# Side-chain replacements in a nanobody designed against a protein adenylyltransferase

Target, a protein adenylyltransferase or one domain of it: MRRDAALKILREHKQELEGRYGVTRLGIFGSVARDEAAEDSDVDVVVEMAPDLFGRASLKEELETILGAKVDLVRYWRRMNHYLKRRIDMEAHYV

Starting binder, a nanobody (VHH): QVKLEESGGGLVQAGRSLRLSCAASEHLSSLLLMGWFRQAPGKERESVAVIVISSGSTSYADSVKGRFTISRDNAKKTLYLQMNSLKPEDTAVYYCAALHPGETRDLSWGQGTQVTVSS

Here is the predicted structure of the unmutated complex.
Amino acid sequence: MRRDAALKILREHKQELEGRYGVTRLGIFGSVARDEAAEDSDVDVVVEMAPDLFGRASLKEELETILGAKVDLVRYWRRMNHYLKRRIDMEAHYV
Amino acid sequence: QVKLEESGGGLVQAGRSLRLSCAASEHLSSLLLMGWFRQAPGKERESVAVIVISSGSTSYADSVKGRFTISRDNAKKTLYLQMNSLKPEDTAVYYCAALHPGETRDLSWGQGTQVTVSS
């Protein structure tokens, strides 16, 4: 999936996702964000939201539907894995 | 709406194990997500474990990771929570929950089963 296509889809759904899941930031990172992804690559999605295991699982399923691709969903938080946090800080494109 | 019935709760000594079951009124493949929540006295209900039915992908609260395992048996229409190395802090009412595809956060809930862990 192309970076601009992914960002357009996320932007179109952002307000609805914020209302349903309490998302305060929504973006992509990884190969799609670098515009280096193959057509069938997973989409790395980053969100800021309160911790909610069931809500996060439901959000991931909804994101897979609207993007038409497998989604690796990551919650951004202060004490997350340091290496992953640095990658997101360098690569993320937020909508 | 799916009917959910929990069982397997009880009084258990710290360090011991318990397995909770949740019988569903329909085949699990009709569901999007299932999970376990718990509510300790004076606390808010919290999610403990979740499974995505189609993929089998699982997630756990940090407080139970490595000790609890969510699983299912499709033929029996049953969700399980294996709880190992139990601690007094695990004392709570445990609830099974499910979500159908296309529903927005309208969870179906079981009535709960009490787990009490003595020190």

The site is mostly helical, comprising target residues between Leu53 and Glu61 together with Arg20. Target Phe54 lies against binder Leu33 (CDR1), Phe37 (framework), Val50 (CDR2), Leu99 and Leu107 (both CDR3). Around this cluster, binder Ser47 hydrogen-bonds to the backbone of target Leu53, binder Leu32 and Val52 meet target Glu61, and binder Thr104 reaches target Arg20. Numbering is sequential along each chain and follows no antibody scheme.

All structures and all effects on binding described here are computational predictions, not measurements. Each candidate carries one replacement in the binder and is compared with its parent, the best design up to that point.

## G102D

The first candidate puts aspartate in place of Gly102, a CDR3 residue with no persistent target contact. It ranks lower than the starting design and is set aside. No reliable model of the complex emerges, so contacts cannot explain the result, although the loop may need a backbone shape that glycine adopts more easily.

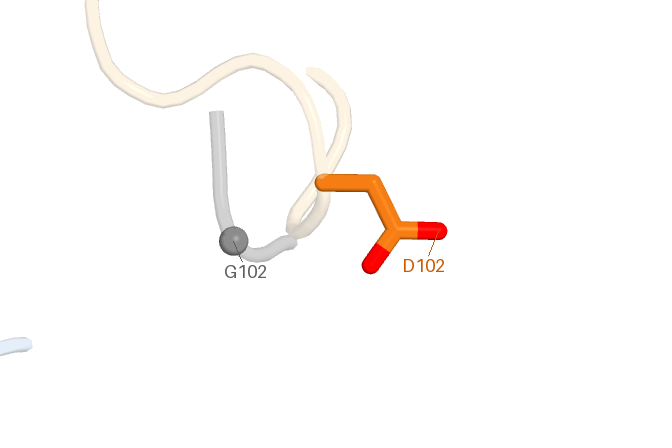
G102D overlaid on the parent's pose, with the old side chain gray and the new one orange; target residues, blue in the close-ups, are here too distant to draw. These views use one predicted model apiece and draw its polar contacts as dashes; some don't hold up in repeat predictions, and the text doesn't count them.

## L33I

Leu33 in CDR1 rests against target Phe54, Ala57 and Ser58, and is changed to its isomer isoleucine. The replacement is predicted to be neutral, and the parent is kept. Ile33 touches the same target residues, while binder Val50 loses contact with target Ala57. The position seems to accept different branching when size and hydrophobicity are preserved.

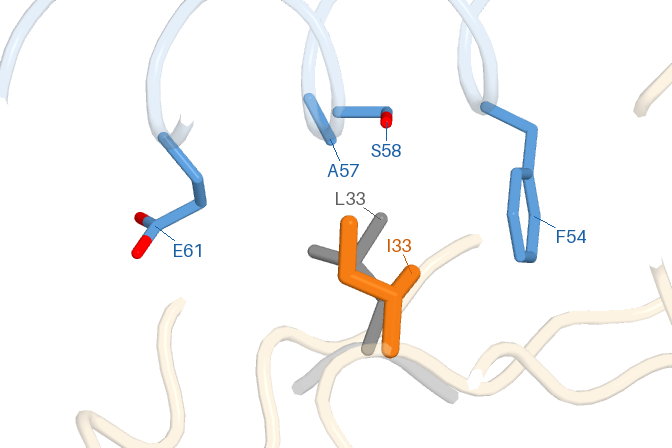
L33I with target Phe54, Ala57, Ser58 and Glu61.

## L33R

The same Leu33, beside target Phe54, Ala57 and Ser58, next becomes arginine. This candidate ranks far lower and is dropped. It cannot be placed on the target with confidence. A long, positively charged side chain probably fits poorly where leucine covers a largely nonpolar surface.

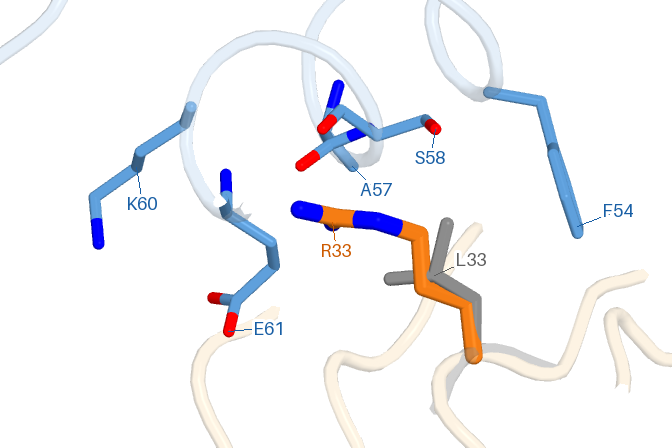
L33R overlaid on the parent's pose, with target Phe54, Ala57, Ser58, Lys60 and Glu61.

## G35Y

Tyrosine replaces Gly35, a CDR1 residue that only grazes target Phe54. The change is predicted to be severely damaging, so glycine stays. The bound arrangement is uncertain, but a plausible cause is crowding: the large ring would compete for space with target Phe54 and the binder side chains around it.

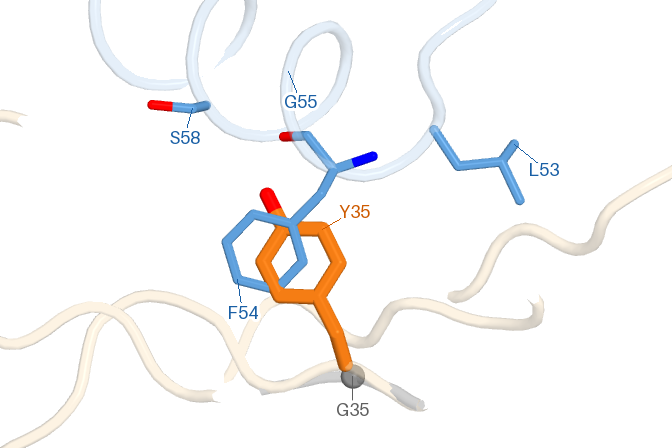
G35Y overlaid on the parent's pose, with target Leu53, Phe54, Gly55 and Ser58.

## V52Y

Val52 in CDR2, which lies against target Glu61, is exchanged for tyrosine. The result is computed to be unfavorable, and the parent stands. With no dependable model of the new contacts, the reason is tentative: an aromatic ring may be too bulky for a place where compact valine meets the helix.

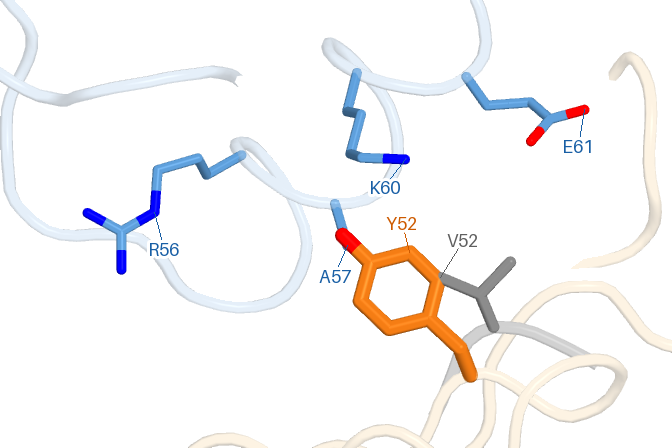
V52Y with target Arg56, Ala57, Lys60 and Glu61.

## L33D

Aspartate takes the place of Leu33, the CDR1 partner of target Phe54, Ala57 and Ser58. It is predicted to be strongly deleterious and is not retained. The complex has no well-defined geometry. Since both charges fare badly here while isoleucine is tolerated, the likely cost is burying a charged group in place of a hydrophobic one.

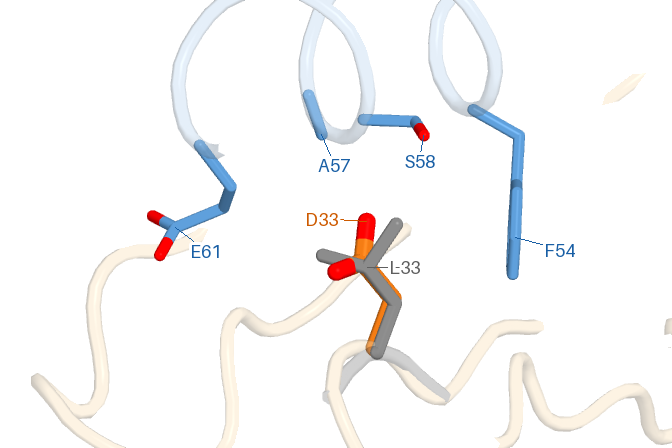
L33D overlaid on the parent's pose, with target Phe54, Ala57, Ser58 and Glu61.

## L99I

Leu99 in CDR3 borders target Phe54 and is changed to isoleucine. The candidate ranks about level with the parent, which remains in use. Ile99 still contacts the target's ring, suggesting that either isomer supplies enough nonpolar surface.

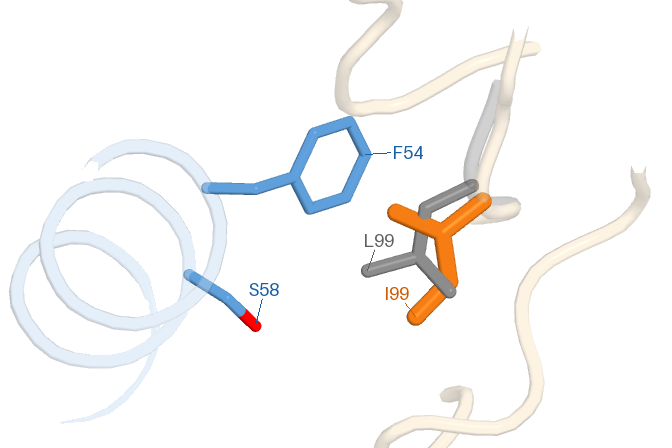
L99I with target Phe54 and Ser58.

## L107P

Proline replaces Leu107, another CDR3 neighbor of target Phe54. The replacement is predicted to be tolerated, with no clear gain, and is not carried forward. Pro107 keeps the contact. Elsewhere, binder Thr104 shifts from target Arg20 to Tyr21, and binder Val50 loses target Ala57. Proline's nonpolar ring can apparently stand in for leucine despite its constrained backbone.

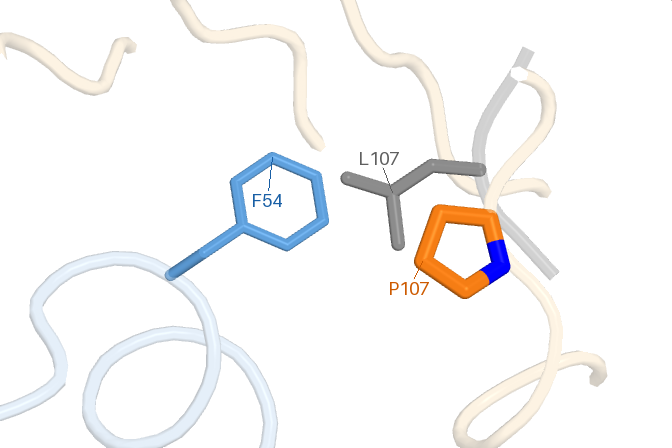
L107P with target Phe54.

## G35A

Gly35 in CDR1, in marginal contact with target Phe54, gains a methyl group by becoming alanine. This candidate ranks higher and becomes the parent. Ala35 sits against target Phe54, and binder Ser47 gains a hydrogen bond to that residue's backbone, although binder Val50 loses target Ala57. The methyl group probably fills a small gap that glycine leaves open and tyrosine would overfill.

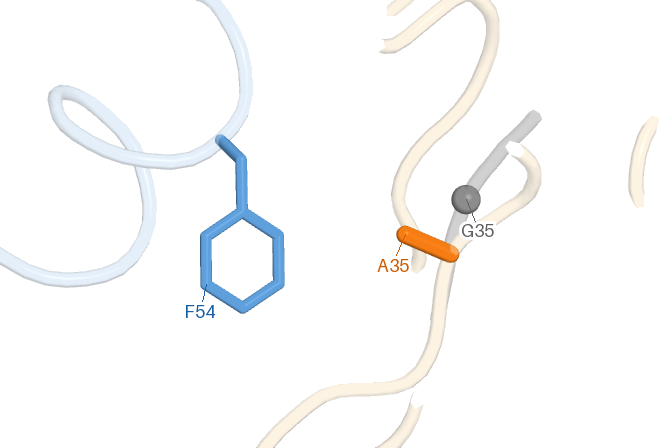
G35A with target Phe54.

## E103F

In the parent carrying Ala35, phenylalanine replaces Glu103, a CDR3 residue that makes no lasting contact with the target. The change is predicted to be beneficial and is carried forward. Phe103 lies against target Arg20, Glu61, Glu62 and Thr65, and its backbone hydrogen-bonds to Arg20, which binder Thr104 no longer touches.

Although these target residues are charged or polar, their side-chain carbons offer a surface for a ring. Removing a negative charge near the target's glutamates may also help.

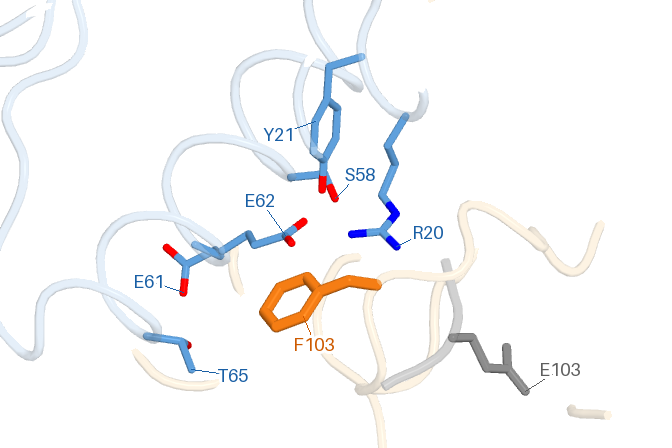
E103F, with the earlier binder overlaid on the new pose, and target Arg20, Tyr21, Ser58, Glu61, Glu62 and Thr65.

## L99V

With Ala35 and Phe103 in place, Leu99 in CDR3, which contacts target Phe54, is shortened to valine. The candidate is inferior by the score, and leucine is retained. Val99 still reaches target Phe54, so no lost partner explains the drop. Given the earlier tolerance of isoleucine, valine may simply fill the space less completely.

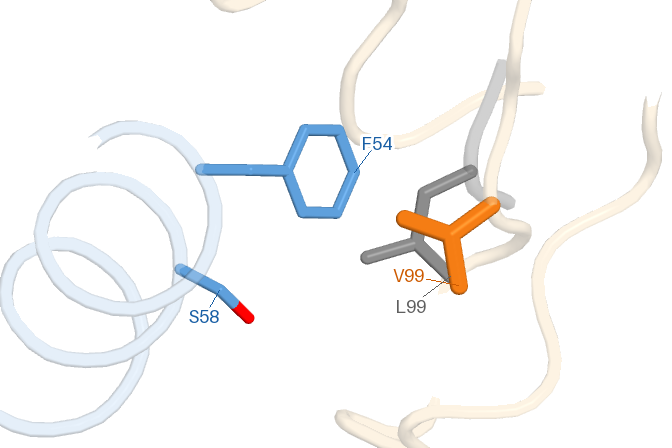
L99V with target Phe54 and Ser58.

## F103Y

Phe103 in CDR3 touches target Arg20, Glu61, Glu62 and Thr65, and changing it to tyrosine adds a hydroxyl group. This is computed to be unfavorable, so phenylalanine stays. Tyr103 keeps the backbone hydrogen bond to target Arg20 and forms another hydrogen bond to target Thr65, but its packing narrows to target Glu62 and Thr65. Binder Arg105 also loses the hydrogen bond to the backbone of target Arg20 that it makes in the parent. Accommodating the hydroxyl may shift the ring and loop, costing more than the new bond returns.

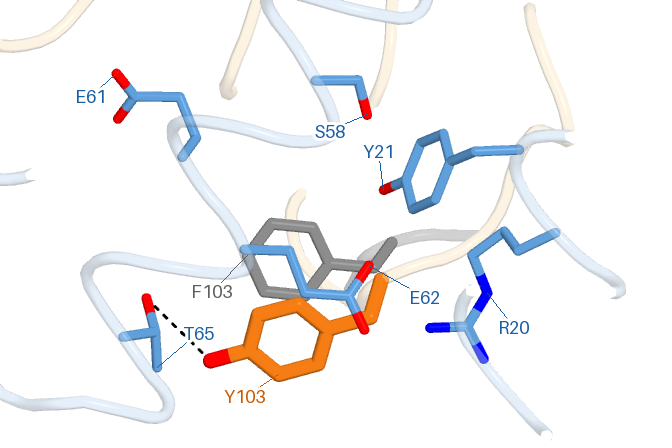
F103Y with target Arg20, Tyr21, Ser58, Glu61, Glu62 and Thr65.

## S59W

Ser59 in CDR2, which only brushes target Leu53, is replaced by tryptophan. The replacement is predicted to be advantageous and joins Ala35 and Phe103 in the parent. Trp59 spreads across target Leu53, Arg56, Ala57 and Lys60. Its broad indole ring probably covers helix surface beyond the reach of serine, including the aliphatic stems of the arginine and lysine.

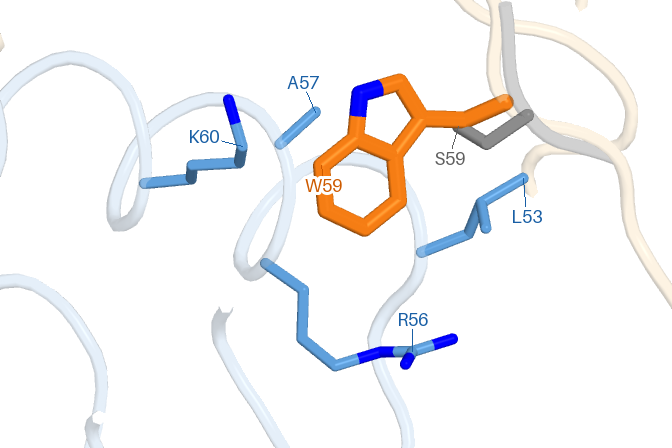
S59W with target Leu53, Arg56, Ala57 and Lys60.

## F103W

In this parent, Phe103 in CDR3 contacts target Arg20, Glu61 and Glu62, and it is now enlarged to tryptophan. The two designs rank about equally, and phenylalanine is kept. Trp103 preserves those contacts and the backbone hydrogen bond to target Arg20, and also reaches target Thr65. There appears to be room for a larger ring, which points to the hydroxyl, more than overall bulk, as tyrosine's drawback.

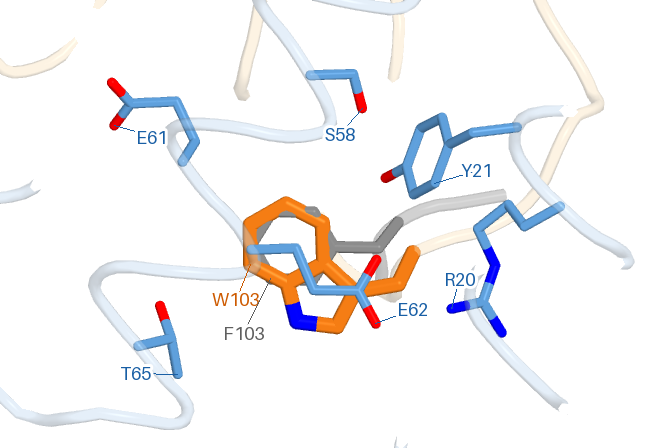
F103W with target Arg20, Tyr21, Ser58, Glu61, Glu62 and Thr65.

## V50M

Methionine replaces Val50, a CDR2 residue that in the current parent touches target Leu53, Phe54 and Ala57. The change is computed to be highly unfavorable and is discarded. Modelling gives no trustworthy placement of the binder. Both residues are hydrophobic, so the likelier problem is shape, with the longer chain overfilling a closely packed part of the interface.

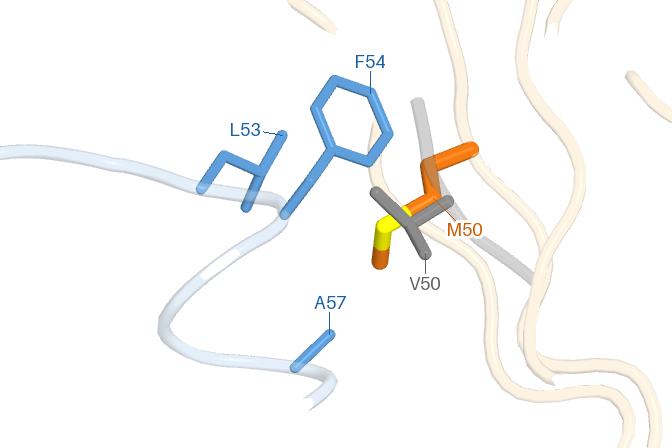
V50M with target Leu53, Phe54 and Ala57.

## A35K

Ala35 in CDR1, seated against target Phe54, becomes lysine. The candidate ranks far below the parent, which keeps alanine. How it would sit on the target is unresolved. As with tyrosine, the side chain is probably too large for the gap, and lysine would also bring a charge into nonpolar surroundings.

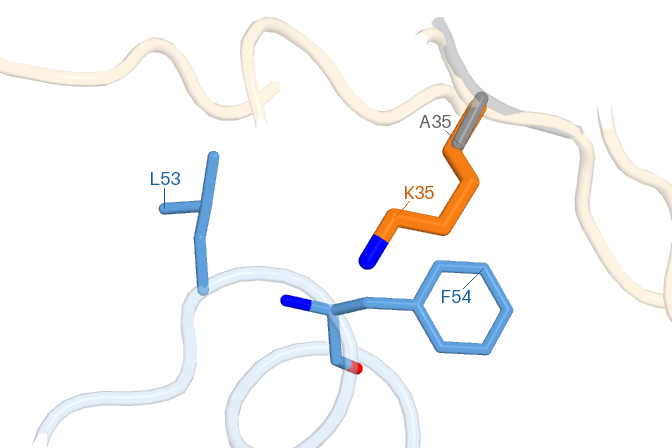
A35K overlaid on the parent's pose, with target Leu53 and Phe54.

## V52I

Val52, the CDR2 residue beside target Glu61, is extended by one carbon to isoleucine. This is predicted to be deleterious, and valine remains. Ile52 still meets target Glu61, and binder Leu33 regains a contact with target Ala57 that the current parent lacks, so the contacts do not account for the decline. Together with the tyrosine result, it suggests little room beyond valine.

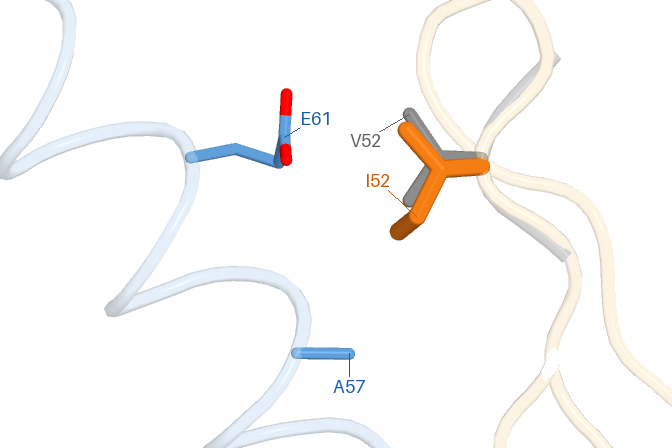
V52I with target Ala57 and Glu61.

## T104S

Thr104 in CDR3, which has no sustained target contact in this parent, loses a methyl group to become serine. The candidate is inferior by the score and is not adopted. Ser104 likewise makes no stable contact, leaving the result unexplained at the interface. Threonine's branching may help shape the loop between binder Phe103 and Arg105.

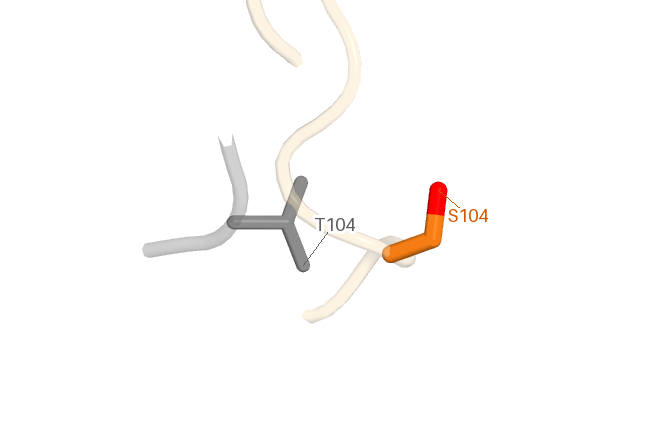
T104S, with the earlier binder overlaid on the new pose and no target residue near enough to draw.

## The design combining G35A, E103F and S59W

The best design overall carries G35A, E103F and S59W. It ranks far higher than the starting nanobody, and its interface is predicted with confidence.

Final sequence: QVKLEESGGGLVQAGRSLRLSCAASEHLSSLLLMAWFRQAPGKERESVAVIVISSGSTWYADSVKGRFTISRDNAKKTLYLQMNSLKPEDTAVYYCAALHPGFTRDLSWGQGTQVTVSS

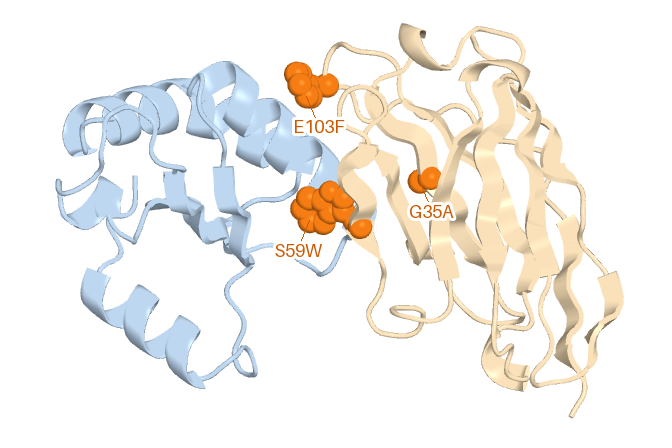
The whole final complex, with the target pale blue, the binder pale orange and the side chains changed by G35A, E103F and S59W as orange spheres.

## What the predictions favor against this target

The predictions favor a close-fitting, uncharged pocket around target Phe54, built from binder Leu33, Ala35, Phe37, Val50, Leu99 and Leu107. Binder positions 33 and 99 suit leucine or isoleucine, and 107 accepts leucine or proline. Alanine is the best residue tried at 35, and valine is much preferred to methionine at 50. Binder Ser47 adds a hydrogen bond to the backbone of target Phe54.

On either side of the pocket, the predictions favor aromatic rings at positions that originally made little contact. Binder Trp59 covers target Leu53, Arg56, Ala57 and Lys60, while phenylalanine or tryptophan at binder position 103 lies against target Arg20, Glu61 and Glu62. Nearby, binder Arg105 contacts target Arg20 and Tyr21, hydrogen-bonds to the Arg20 backbone and forms a salt bridge with target Asp52. Binder Phe37, Ser47 and Arg105 are never varied, so their roles rest on modelled contacts alone.

The changes most to be avoided in the binder are a charge at 33, a large side chain at 35 and methionine at 50, which bring the largest predicted losses. The predictions also disfavor enlarging Val52, shortening Leu99, adding a hydroxyl to Phe103, and making the loop replacements G102D and T104S, even though those last two positions lack firm contact with the target.